Mutations in a minibinder against a PadR family regulator

The target was a DNA-binding PadR family transcriptional regulator from Bacillota.

Target sequence: MKDKVLRKLFLGFIQLHILHHACKEPVFGLWMMEELQEHGYEISAGTLYPIFHNLEKSGLLYSIEKVIDGKVRKYYQITAEGEEVLKLAKEKAMELIDELE

Starting minibinder sequence: DNILTPEAQAAEDKLYDELVANGYDAIAGELAYIRDNSKSAEEFSGPAWDLRGDYKAKVTPEVQQAMDEFKDPLSQQVLDEFLQ

Predicted complex (target, then binder):
């Protein structure tokens, strides 16, 4: 029960982290996983890659593929729709924190 | 013994068939190995998502399409199970 609630909350926070960083510069899986771990999230590649995929399918991210030394690396950047979602989510988060004080 | 939903399993079957049909037997073998050694869709998803970068740069359009199509049902299953 408690673990389910935390996973739902953390998924929301993780998606917000992804959008925030993708707004500033292109992001890729390994880098984002390390960033999230630095913030105390324990997330596997097996869960993170689906999150990126879902955000892309929802129109909030788009991907760019680069071939470097014969390897493909997929980068994600925020869309205009993703920026609007990020802005709204930040406003709601700030409102919540103000209420909790 | 099937850790995937019917939708994800059907997409894996198609990907496996495309890999073999296009001469990517090593990648097909890797996919089967990952499946045999995974206990959940989440455990399968990590390694199956990034099937050896070197091969991705060389795959045919048919294989690339099958890889892309596989990600939809797999992602849905993993996220559904994560949220249970």
């Amino acid at each position: 029960m408690k673990d389910k609630v935390l996973r739902k909350l953390f998924l929301g926070f993780i998606q917000l982290h992804i959008l925030h960083h993708a707004c500033k510069e292109p992001v890729f899986g390994l880098w984002m996983m390390e960033e999230l771990q630095e913030h105390g999230y324990e997330i596997s590649a097996g869960t993170l890659y689906p999150i990126f995929h879902n955000l892309e399918k929802s129109g909030l991210l788009y991907s760019i593929e680069k071939v470097i030394d014969g390897k493909v690396r997929k980068y994600y950047q925020i869309t205009a729709e993703g920026e609007e979602v990020l802005k709204l989510a930040k406003e709601k988060a700030m409102e919540l924190i103000d209420e909790l004080e | 013994d099937n850790i995937l939903t019917p939708e994800a399993q059907a997409a894996e079957d198609k990907l496996y068939d495309e890999l073999v049909a296009n001469g990517y037997d090593a990648i097909a073998g890797e996919l089967a190995y990952i499946r045999d050694n995974s206990k959940s869709a989440e455990e399968f998803s990590g390694p199956a998502w990034d099937l050896r970068g070197d091969y991705k740069a060389k795959v045919t359009p048919e294989v690339q399409q099958a890889m892309d199509e596989f990600k939809d049902p797999l992602s849905q299953q993993v996220l559904d199970e994560f949220l249970q």

All structures and binding effects described here were computed, not measured.

The first candidate carried K56L, in helix 3 of the binder, and the short version was likely worse binding than the starting design. K56 had no steady contact with the target, yet with leucine there the binder could not be placed on the target with confidence. No lost contact explained this, and the starting design was kept.

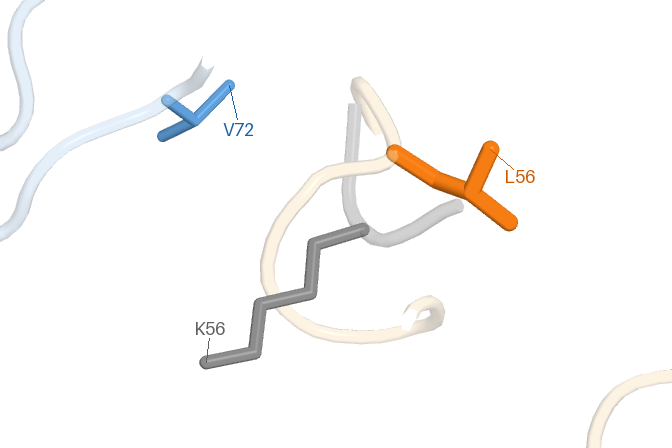
K56L is shown with target V72, with the old side chain in gray, the new one in orange and the target in blue. Only one of the repeated predictions is pictured each time, with dashes for its possible hydrogen bonds; the description keeps to bonds found in a majority of the models.

The next candidate combined P47R and W49Y in helix 3 with K71M in helix 4. With these in place, predicted binding was far stronger than for the starting design. Binder position 47 made no steady contact as either proline or arginine. Binder W49 had rested against target Y49, P50 and H53, and the smaller tyrosine kept Y49 and P50. Binder K71 had leaned on target H53 while holding its positive charge near target K74, whereas the neutral methionine only grazed H53.

Elsewhere, binder E42 gained a hydrogen bond to target T47, binder G53 formed a backbone-to-backbone hydrogen bond with target V72, and binder R52 came near the like charge of target K74. Relief of repulsion at position 71 was a plausible contributor, but this candidate alone could not divide the credit. All three mutations were carried forward in the best design so far.

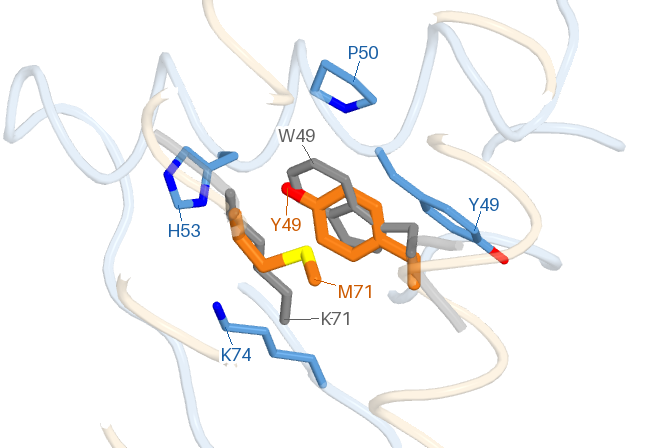
W49Y and K71M are shown with target Y49, P50, H53 and K74.

In comparison to the best design so far, the candidate carrying Q76R in helix 4 showed a predicted loss of affinity. The glutamine had brushed target N54, and the arginine found no lasting partner. So light a contact seemed a thin explanation, and the added positive charge may have been unwelcome near a target helix that carried K57. The mutation was dropped.

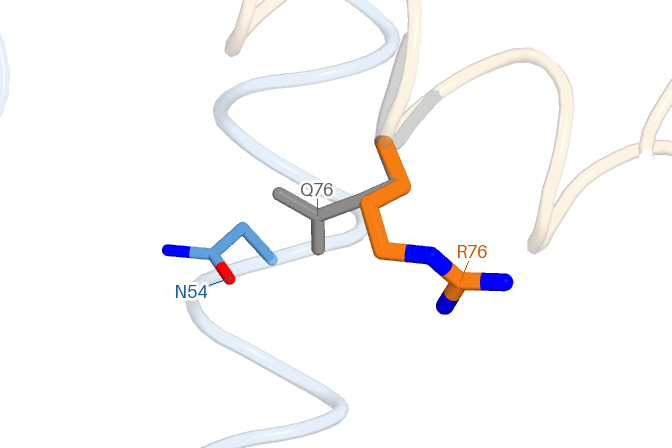
Q76R is shown with target N54.

Q76E put a negative charge at the same position, and modelled engagement of the target persisted about unchanged from the best design so far. Glutamate also gave up the light touch on target N54, which suggested that this contact mattered little and that arginine's charge or size had been the trouble. Glutamate formed no steady contact of its own, and Q76 stayed.

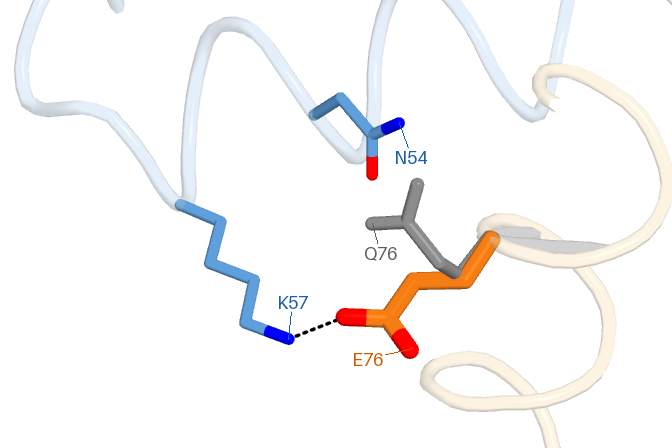
Q76E is shown with target N54 and K57.

The predicted affinity conferred by S45T in helix 3, together with M71I and D72S in helix 4, trailed that of the best design so far. Binder S45 had sat against target G46 and hydrogen bonded to its backbone, a close approach that suits a small side chain. The branched threonine lost both interactions and lay against target P50. Isoleucine at binder position 71 lost methionine's faint contact with target H53.

Binder D72 had made a hydrogen bond to target H53 and a salt bridge with target K57, while the short, uncharged serine merely skimmed H53. Binder K56 picked up a contact with target V72. The lost polar bonds were the likeliest cost, although no single mutation could be blamed, and none was kept.

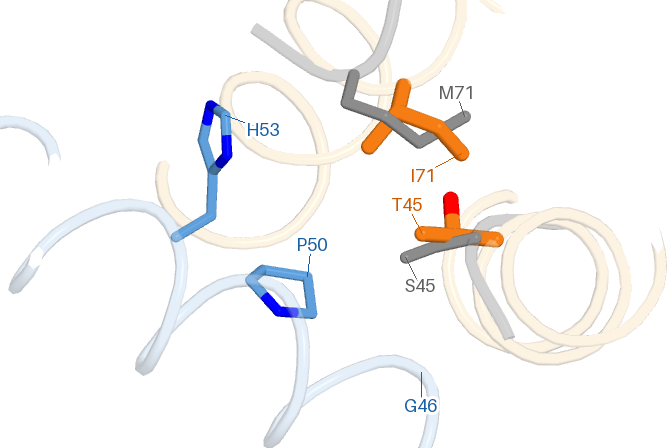
S45T and M71I are shown with target G46, P50 and H53.

Another candidate joined D50Y and R52H in helix 3 to S75R in helix 4. Here the mutations lowered predicted binding far below that of the best design so far. Beforehand, binder D50 had lightly touched target Y49, binder R52 had formed a salt bridge with target E65 despite lying near target K74, and binder S75 had nestled against target P50 and H53.

No reliable bound arrangement emerged afterwards, so the new contacts were unknown. Histidine, shorter and mostly neutral, would be a poor substitute in the salt bridge, and arginine may have been too large for the serine's space, but these effects were not separated. The set was discarded.

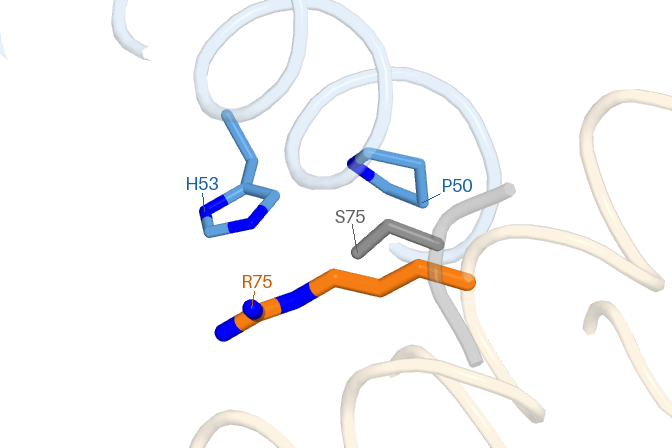
S75R is shown with target P50 and H53.

For Y49F, in helix 3 of the binder, the short version was likely better binding than the best design so far. Phenylalanine lay against target Y49 and P50 just as tyrosine had, so a change of partners did not explain the gain. The two side chains differ only by a hydroxyl group, and one reading was that a wholly nonpolar ring was easier to bury against these aromatic and proline rings. Y49F was carried forward.

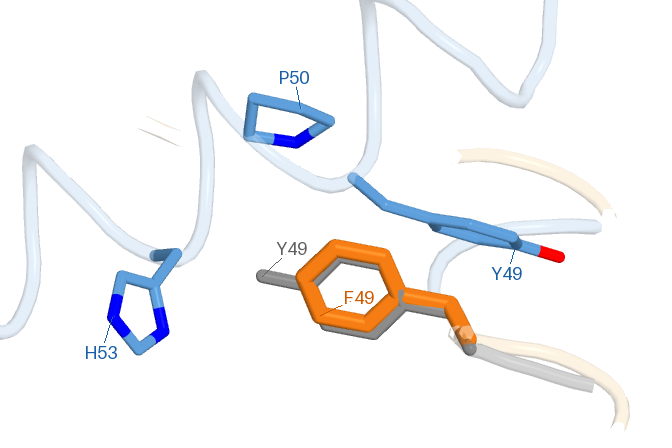
Binder Y49F is shown with target Y49, P50 and H53.

With Q84E in place at the binder's C-terminus, computed binding was about the same as for the best design so far. A backbone hydrogen bond with target K4 gave way to one with target R7. The new negative charge formed no salt bridge with either, so the tail appeared simply to trade one similar contact for another. Q84 was retained.

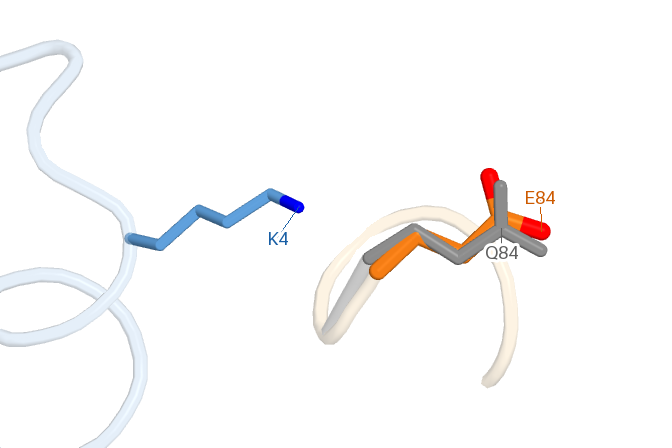
Q84E is shown with target K4.

In comparison to the best design so far, the candidate carrying D36R in helix 2 with F49W and K56F in helix 3 showed essentially no change in predicted affinity. Binder position 36 had no steady target contact before or after. Tryptophan kept the contact with target Y49 but exchanged target P50 for H53. Binder K56, which by now lay against target E65 and formed a salt bridge with it, became a phenylalanine that only grazed target E65 and V72. Either that salt bridge was dispensable or something else in the set offset its loss. None of the three was adopted.

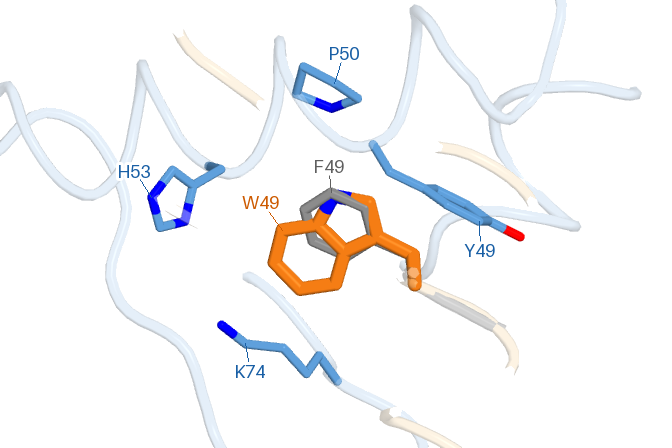
F49W is shown with target Y49, P50, H53 and K74.

Modelled engagement of the target by the K56T candidate waned relative to the best design so far. Threonine rested against target V72 but lost both the packing and the salt bridge with target E65. A long, positive side chain seemed to suit this spot, although charge was probably not the whole story. Leucine had fared worse before any steady salt bridge existed, and phenylalanine had been tolerated alongside other mutations. K56 stayed.

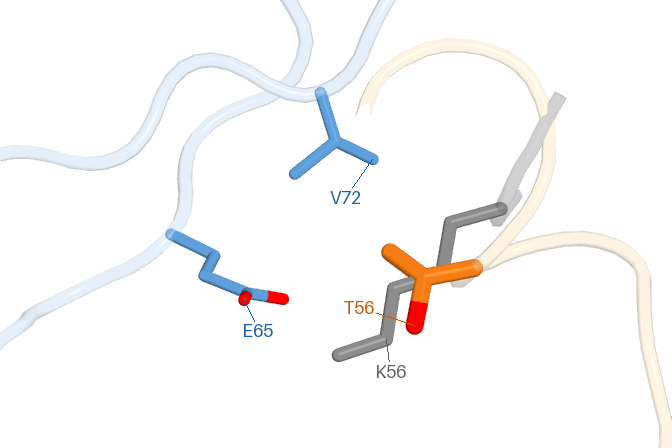
K56T is shown with target E65 and V72.

The affinity expected from Y55N, in helix 3, fell short of that of the best design so far. Neither residue made steady contact with the target, so the interface offered no direct explanation. Replacing a large aromatic ring with asparagine, a poor helix former, may have unsettled the helix that presented D54 and K56 to the target. Y55 was kept.

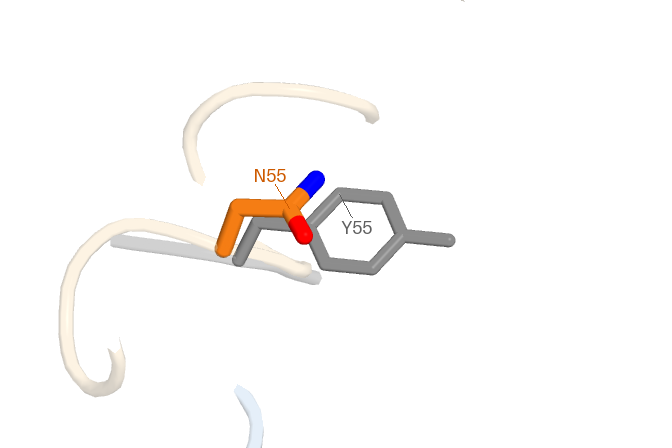
Y55N is shown with no target residue close enough to be drawn.

The next candidate carried E42M in helix 3. Here the mutation lowered predicted binding relative to the best design so far. The glutamate had hydrogen bonded to target S44 and T47 while lying against target G46. Methionine preserved the contact with G46 but had no carboxylate to accept those bonds, which probably explained the loss. Binder Q84 gained a backbone hydrogen bond to target R7, evidently without making up the difference, and E42 remained.

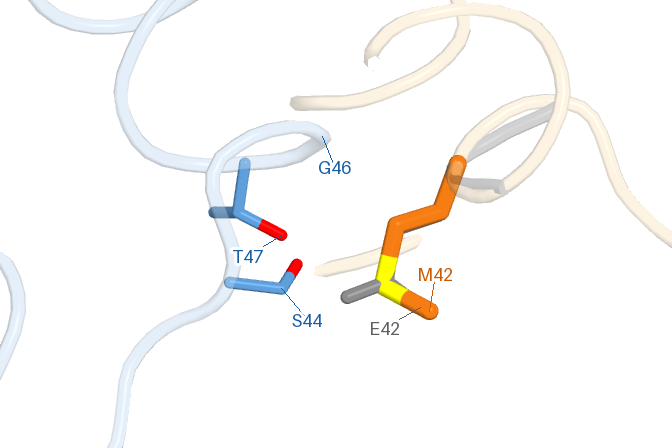
E42M is shown with target S44, G46 and T47.

For D1S at the N-terminus, Q9E in helix 1 and F49W in helix 3, the short version was likely no change in binding from the best design so far. Binder positions 1 and 9 had no steady target contacts in either form. Tryptophan again lay against target Y49 and H53, where phenylalanine had used Y49 and P50. This suggested that either ring could serve, although F49W was not tested alone. The mutations were not carried forward.

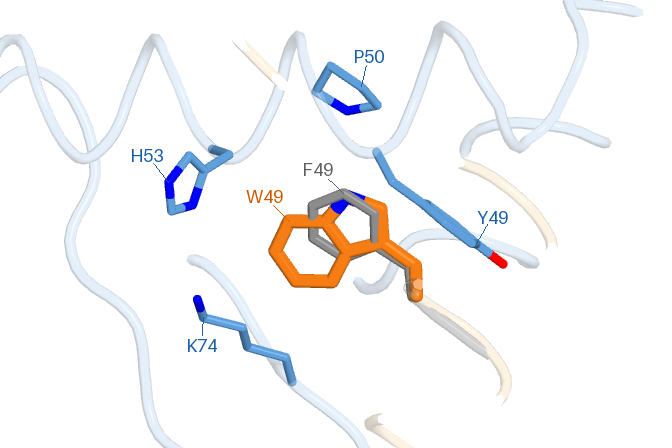
F49W is shown alongside target Y49, P50, H53 and K74.

Predicted engagement of the target by the E42S candidate waned sharply against the best design so far. Serine held on to a hydrogen bond with target T47 but lost the bond to target S44 and the contact with target G46. Methionine, which kept that contact without the hydrogen bonds, had cost less, so the position appeared to need length as well as polarity. Glutamate supplied both and was retained.

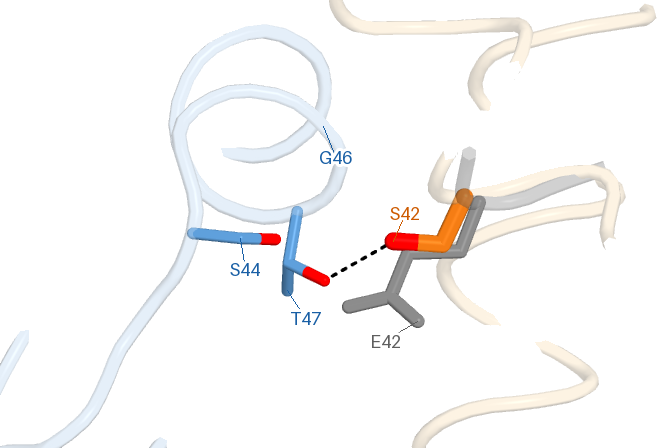
E42S is shown with target S44, G46 and T47.

The computed affinity conferred by A32R, in helix 2, exceeded that of the best design so far. Neither alanine nor arginine touched the target consistently, so the contacts did not account for the gain. An indirect effect on the binder's own fold was possible but unproven. A32R was carried forward.

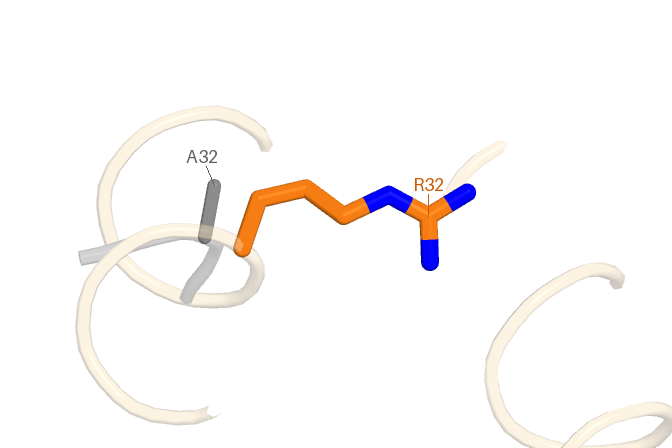
A32R is shown with no target residue near enough to be drawn.

With M71K in place, restoring the original lysine in helix 4, predicted binding was far weaker than for the best design so far. Lysine pressed against target H53 more fully than methionine had, but it again brought a positive charge close to target K74, and binder L79 lost its contact with target I51. Repulsion probably outweighed the extra packing and may have shifted the helix. This reversal isolated position 71 and supported K71M as an important part of the earlier combined gain. M71 was kept.

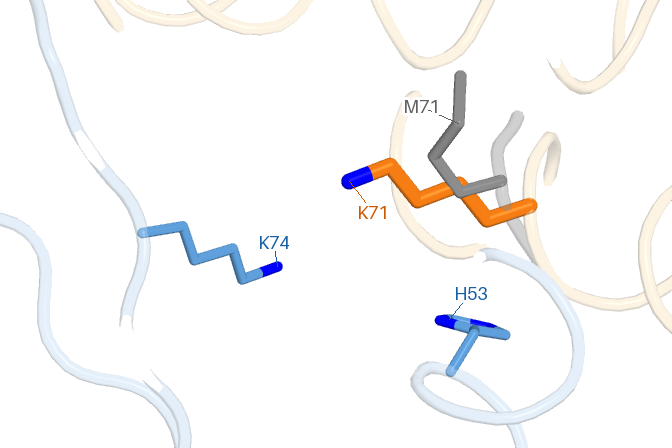
M71K is shown with target H53 and K74.

The best design overall was the A32R candidate, which differed from the start by A32R, P47R, W49F and K71M and was predicted to bind far better, with a confidently modelled interface.

Final sequence: DNILTPEAQAAEDKLYDELVANGYDAIAGELRYIRDNSKSAEEFSGRAFDLRGDYKAKVTPEVQQAMDEFMDPLSQQVLDEFLQ

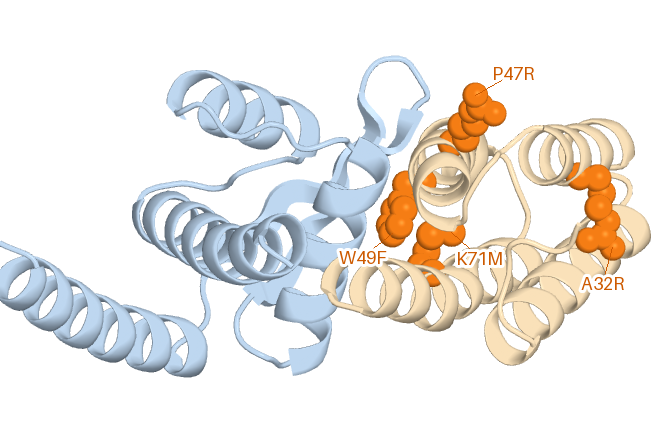
The whole final complex is shown with the target in pale blue, the binder in pale orange and the side chains that differ from the start as orange spheres.

The predictions favored an interface carried by binder helices 3 and 4. In helix 3, they preferred a long hydrogen-bond acceptor, E42, beside target S44, G46 and T47, and an aromatic ring without a hydroxyl, F49, against target Y49 and P50. Lysine at binder position 56 reached target E65 and V72. The favored design also kept the small binder residues S45 and S75 close to the target, and paired binder R52 with target E65 and binder D72 with target K57, although these four were changed only in combinations.

Other contacts were modelled but never tested by mutation. Binder G53 bonded to the backbone of target V72, binder D54 paired with target K71, and binder A57 met target V67. Nonpolar binder residues V78, L79, F82 and L83 covered a target surface that included P50, I51, R7 and L11.

Binder position 71 did better as neutral methionine, and R32 and Y55 were preferred despite making no steady target contact. The predictions argued most strongly against lysine at 71 and a short side chain at 42, and also against arginine at 76 and leucine or threonine at 56.